Designing a minibinder against a bacterial TfoX N-terminal domain-containing protein

Target sequence: MAWTKASQGMVDLFHACLPEGPGLERRRMFGQPCAFVNGNMFAGLLQEVAFARLPPTLHAALDAEFGVRHFEPMPGRPMRAYVVLPDAVLEDEGRYSELLQAAYAFTSAMPPKDKKPRKPRKT

Starting binder sequence: SEDEELEEIATSIFEAMYRIHNAAEASGVLSPEQLERLKRIVQEQIGKLLFYVYARAAGRPELEKDLFQ

Predicted structure:
Amino acid sequence: MAWTKASQGMVDLFHACLPEGPGLERRRMFGQPCAFVNGNMFAGLLQEVAFARLPPTLHAALDAEFGVRHFEPMPGRPMRAYVVLPDAVLEDEGRYSELLQAAYAFTSAMPPKDKKPRKPRKT
Amino acid sequence: SEDEELEEIATSIFEAMYRIHNAAEASGVLSPEQLERLKRIVQEQIGKLLFYVYARAAGRPELEKDLFQ
């Protein structure tokens, strides 16, 4: 049994395509990059899968073009707000950046979560 | 934050589950059928752990309640 992490190339691409903006935080989940806005996750990598929280119109457009699936970290329990981005999107950095910006903007409209400042880490 | 601390703990548990399975496999003490049962048990728990963490990250903590049945 093996756990596969995203390649360094995938990680570098994800960080290069992430937008900048208020409330955006770069975090790691299970050792792999994720992005949050105001405490709500909008995109990330898990193993060799890239996912993003997208508005219904972009979700439908991607589904019509590629036949996309939902992010499903537990088999049988899809997270319907999150789209798994196809390789064709990841290979087009302009497209990936646009989708990550849309995910950021869409998720920014959610009620903030964990608005308290993060505590400094103590030794 | 509490969420970051939970993520760190969950990652440690996650990695420990893989190490336990791989050590059991390498030991040679389990039959192929027993190893397959252990693999399914480990995979099921990993799936629950992943869902727990990602449901909270998505702002949907209520989705986790079925994991404890």

No experiment stands behind these structures or binding outcomes; all are computed predictions.

Design 1. With tryptophan in place of the binder's Ser1, predicted affinity for the target holds steady. Serine, in the loop at the start of the chain, has no stable target contact, and tryptophan only grazes the target's Arg28. A large ring presumably adds little unless it has a surface to bury itself against. The starting sequence remains the parent, the best design so far and the base for the next mutation.

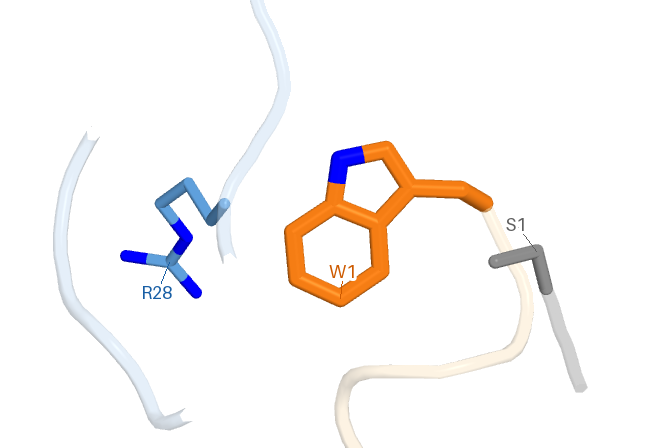
Tryptophan in place of Ser1 near target Arg28, with the old side chain gray, the new one orange and the target blue. In every panel, a dashed line is a polar contact in that particular model; a bond that most other predictions lack is treated as absent in the text.

Design 2. Valine in place of Glu7 is predicted to make the binder neither tighter nor looser than the parent. From this position in helix 1, both side chains rest against the target's Met29. That contact apparently needs no negative charge, and a more hydrophobic residue does not by itself improve it. Glu7 stays.

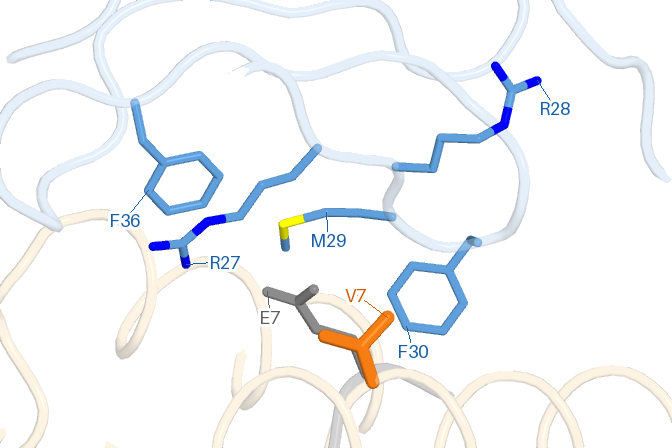
Valine in place of Glu7, with target Arg27, Arg28, Met29, Phe30 and Phe36.

Design 3. The variant with tyrosine in place of Ala58 is predicted to engage the target far less strongly than the parent. This helix 2 alanine lies against the target's Tyr82, while its backbone hydrogen-bonds to the target's Arg53. The variant has no reliable bound arrangement, so its contacts cannot be read. One inference is that the ring is too bulky for a place where the backbone approaches so closely. Ala58 stays.

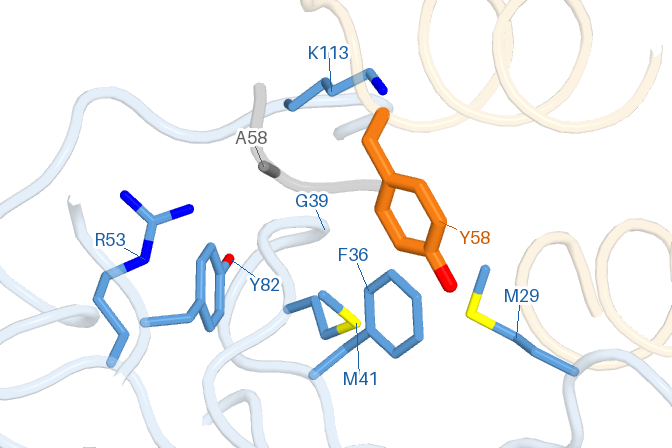
Tyrosine in place of Ala58, overlaid on the parent's pose, with target residues including Met41, Arg53 and Tyr82.

Design 4. I'd call isoleucine in place of Val53 neutral for predicted binding. Valine, in helix 2, touches the target's Met29 and Phe30, whereas isoleucine keeps only Phe30. Elsewhere, the binder's Glu7 and Thr11 gain packing and its Val42 loses some. The extra carbon seems to redistribute contacts without a net benefit, and the parent is unchanged.

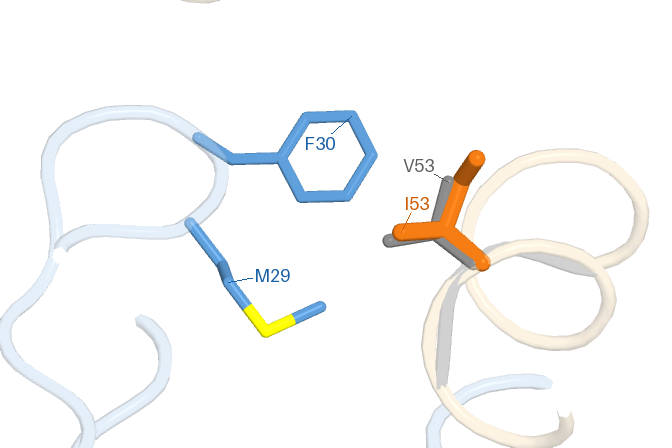
Isoleucine in place of Val53, with target Met29 and Phe30.

Design 5. The mutant has tyrosine in place of Glu4; predicted binding is preserved. Glutamate, in helix 1, only brushes the target's Arg27, and tyrosine finds no lasting partner. The binder's Glu7 picks up a hydrogen bond to the backbone of target Gly31, among other shifts, but these bring no overall advantage. The mutation is not kept.

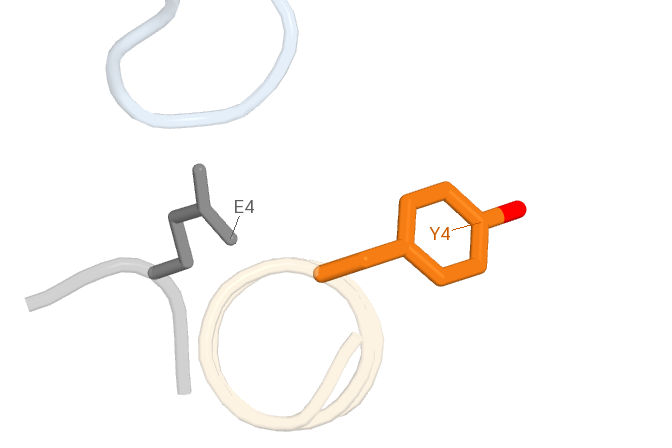
Tyrosine in place of Glu4, with no target residue near enough to draw.

Design 6. Per the model, leucine in place of Glu4 probably does not alter affinity. Like tyrosine, leucine gives up the faint touch on target Arg27 and makes no steady contact of its own. Aromatic and aliphatic replacements thus agree, suggesting that no hydrophobic patch is within easy reach. Glu4 stays.

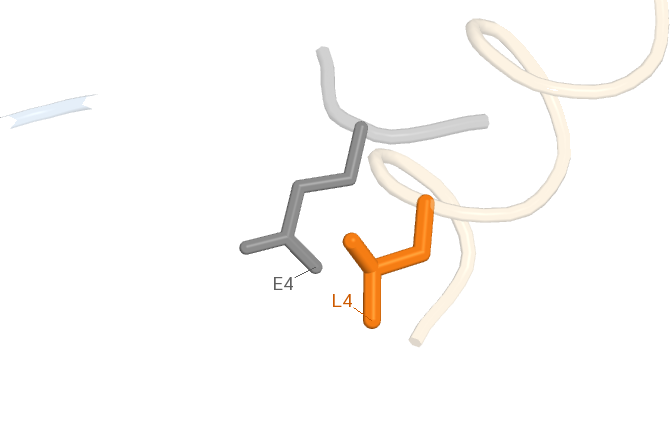
Leucine in place of Glu4, with no target residue close enough to show.

Design 7. With valine in place of Ala58, predicted affinity drops sharply. Alanine's packing against target Tyr82 and its backbone bond to target Arg53 give way to a complex that cannot be modelled with confidence. Valine adds only two carbons, but it branches next to the backbone and suits a helix less well. Taken with the tyrosine result, this suggests there is very little spare room here. The parent keeps alanine.

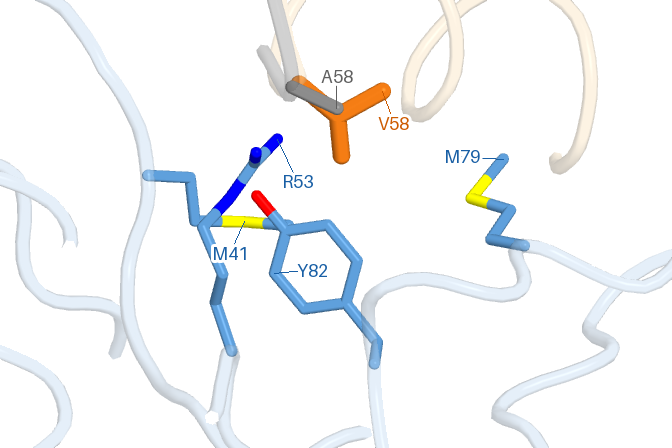
Valine in place of Ala58, with target Met41, Arg53, Met79 and Tyr82.

Design 8. Leucine in place of Lys39 is expected to make a much looser binder than the parent. This helix 2 lysine lies against the target's Met1, probably using the hydrocarbon stretch of its side chain. Leucine might seem a natural partner for methionine, yet the variant has no dependable placement on the target. Lysine's reach, flexibility or charge may matter, though the contacts do not say which. Lys39 stays.

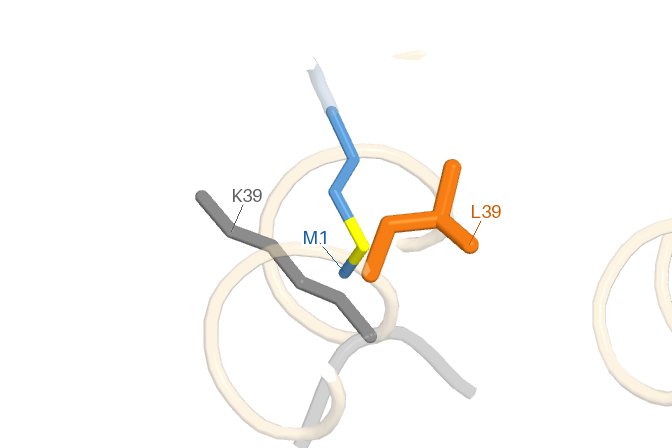
Leucine in place of Lys39, overlaid on the parent's pose, with target Met1.

Design 9. The variant with isoleucine in place of Lys48 is predicted to engage the target about as strongly as the parent. In helix 2, old and new side chains both meet the target's Met74. Here a nonpolar surface seems sufficient, so two lysines that each touch a methionine need not be equally replaceable. The parent is unchanged.

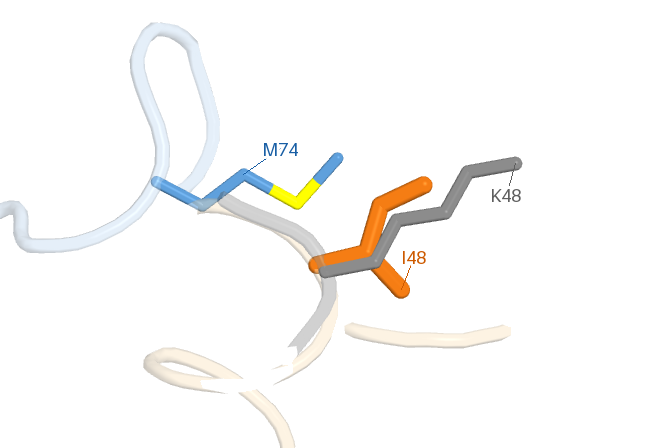
Isoleucine in place of Lys48, with target Met74.

Design 10. I'd call methionine in place of Ala55 neutral for modelled binding. Alanine, in helix 2, hardly reaches the target's Met79, while the longer methionine settles against it. Meanwhile, the binder's Leu67 loses its contact with target Met74. The gain and the loss may cancel, and the mutation is not carried forward.

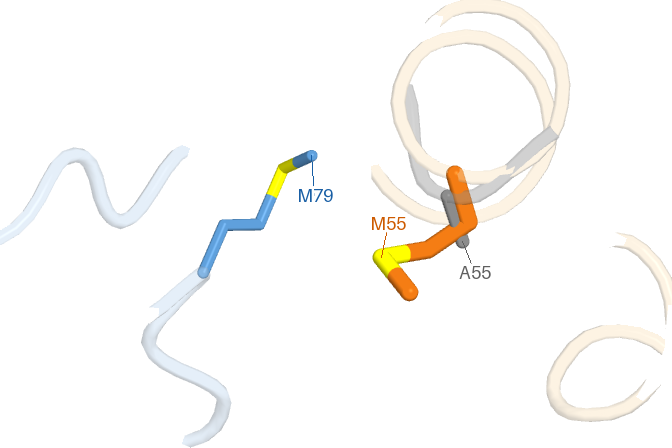
Methionine in place of Ala55, with target Met79.

Design 11. The mutant has phenylalanine in place of Lys39; predicted binding is greatly diminished. The parent's lysine contacts target Met1, but the variant again yields no trustworthy bound structure. With both an aliphatic and an aromatic replacement faring badly, hydrophobicity alone appears unable to supply what lysine provides. Lys39 is retained.

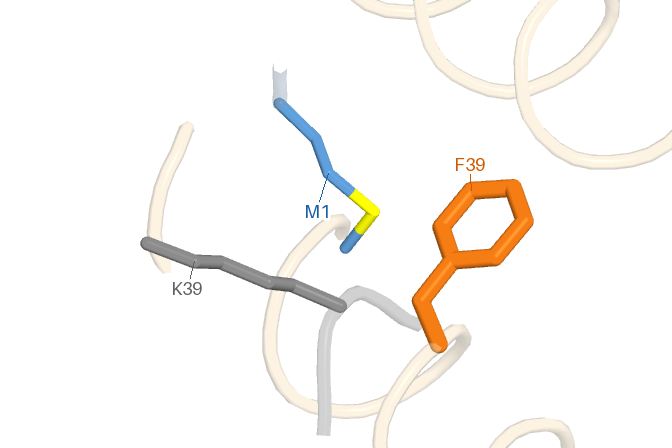
Phenylalanine in place of Lys39, overlaid on the parent's pose, with target Met1.

Design 12. Per the model, isoleucine in place of Phe14 probably boosts affinity. Both side chains, in helix 1, nestle against the target's Trp3 and Phe30. Around them, the binder's Glu7 gains a hydrogen bond to the backbone of target Phe30, while its Thr11 and Val53 lose packing on target Phe30 and Met29, respectively. The smaller side chain may let the helix sit more comfortably against the two rings. This design becomes the parent.

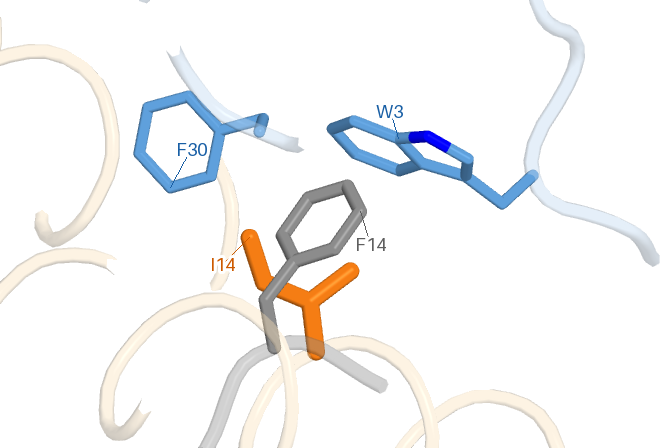
Isoleucine in place of Phe14, with target Trp3 and Phe30.

Design 13. With serine in place of Glu7, predicted affinity goes up. Serine keeps glutamate's contact with target Met29 and the hydrogen bond to the backbone of target Phe30, and adds packing against Phe30. Nearby, the binder's Asp3 now meets target Met29 and Phe36, and its Glu4 meets target Arg27, although its Tyr54 leaves Met29. A short polar side chain plausibly draws the start of helix 1 closer while preserving the bond. Valine, neutral in the earlier parent, is also short but has no hydroxyl. The new parent carries Ser7 and Ile14.

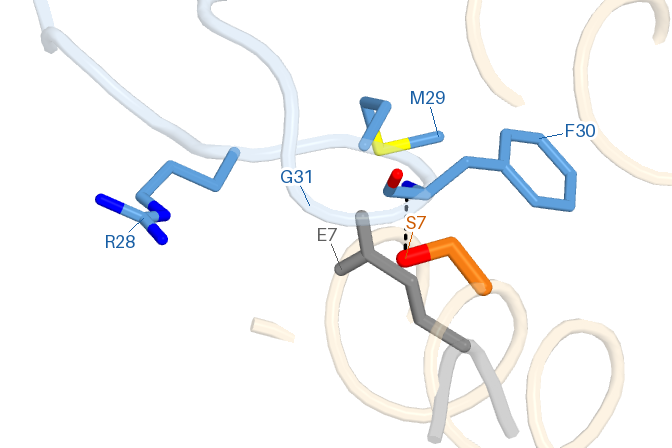
Serine in place of Glu7, with target Arg28, Met29, Phe30 and Gly31.

Design 14. The variant with asparagine in place of Tyr54 is predicted to hold the target about as well as the parent does. Tyrosine, in helix 2, spans the target's Phe30, Met41, Leu46, Phe71, Pro73 and Met79. Asparagine retains Phe71, Pro73 and Met79, and the binder's Ala10 also loses touch with target Phe30. The contacts do not explain why shedding so much packing costs so little. Tyr54 stays.

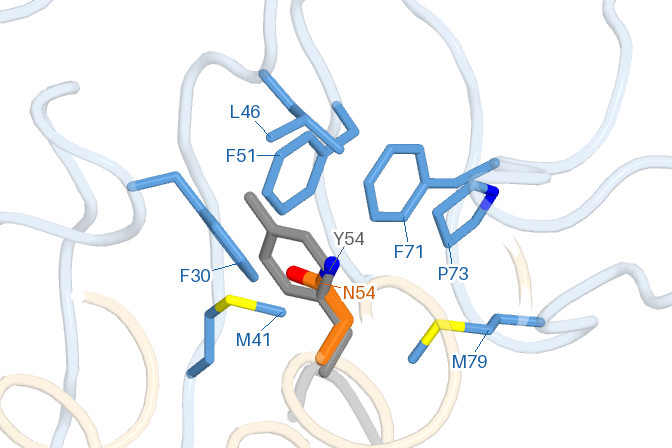
Asparagine in place of Tyr54, with target residues including Phe30, Met41, Leu46, Phe71, Pro73 and Met79.

Design 15. I'd call threonine in place of Glu64 a winner for predicted binding. Neither residue, in helix 3, makes a stable contact with the target. However, the backbone of the neighboring binder residue Leu63 gains a hydrogen bond to the target's Arg77. The benefit is therefore probably indirect, perhaps through a change in how helix 3 sits. Thr64 joins the parent.

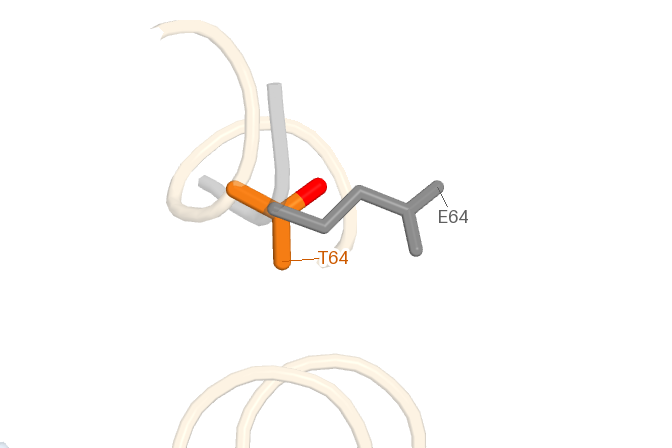
Threonine in place of Glu64, with no target residue near enough to draw.

Design 16. The mutant has glutamate in place of Arg60; predicted binding is preserved. In the loop after helix 2, arginine only skims the target's like-charged Arg53, whereas glutamate forms a salt bridge with it. The binder's Ser1, however, loses packing against target Arg27. That loss may offset the bridge, or the bridge may be worth little, as is common when water competes for the charges. The parent is unchanged.

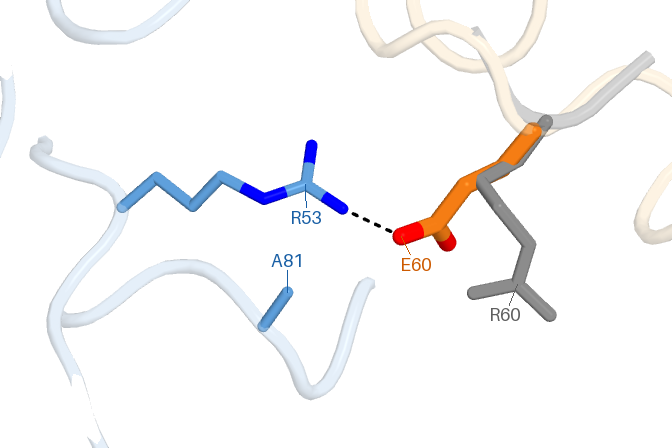
Glutamate in place of Arg60, with target Arg53 and Ala81.

The best of the series is design 15, which combines Ser7, Ile14 and Thr64. It is predicted to bind far better than the starting sequence, and its interface is modelled with confidence.

Final binder sequence: SEDEELSEIATSIIEAMYRIHNAAEASGVLSPEQLERLKRIVQEQIGKLLFYVYARAAGRPELTKDLFQ

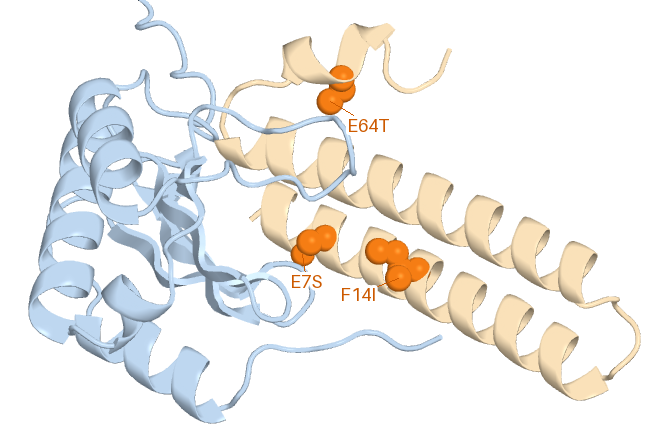
The final complex, with the target pale blue, the binder pale orange and the side chains that differ from the start as orange spheres.

The predictions favor a binder that fits closely over this target's methionines and aromatic rings, with hydrogen bonds to its backbone. On binder helix 1, they prefer small, polar serine at position 7, beside target Met29 and Phe30, and branched, nonpolar isoleucine at 14, against target Trp3 and Phe30. On helix 2, they call for tiny alanine at 58, next to target Tyr82, and long, charged lysine at 39, against target Met1. On helix 3, they favor threonine at 64, while the binder's nearby Leu63, Asp66 and Leu67 engage target Arg77.

In the final model, the binder's Tyr18, Leu50, Phe51 and Ala57 supply further packing, and its Asp3 pairs with target Lys113, though none of these positions is varied here. The binder's Tyr54 has broad contacts yet tolerates asparagine. The changes to avoid, by prediction, are larger residues such as valine or tyrosine at binder position 58, and hydrophobic ones such as leucine or phenylalanine at 39. Added hydrophobicity at positions 1, 4, 7, 48, 53 or 55 and a new salt bridge at 60 are tolerated but bring no computed gain.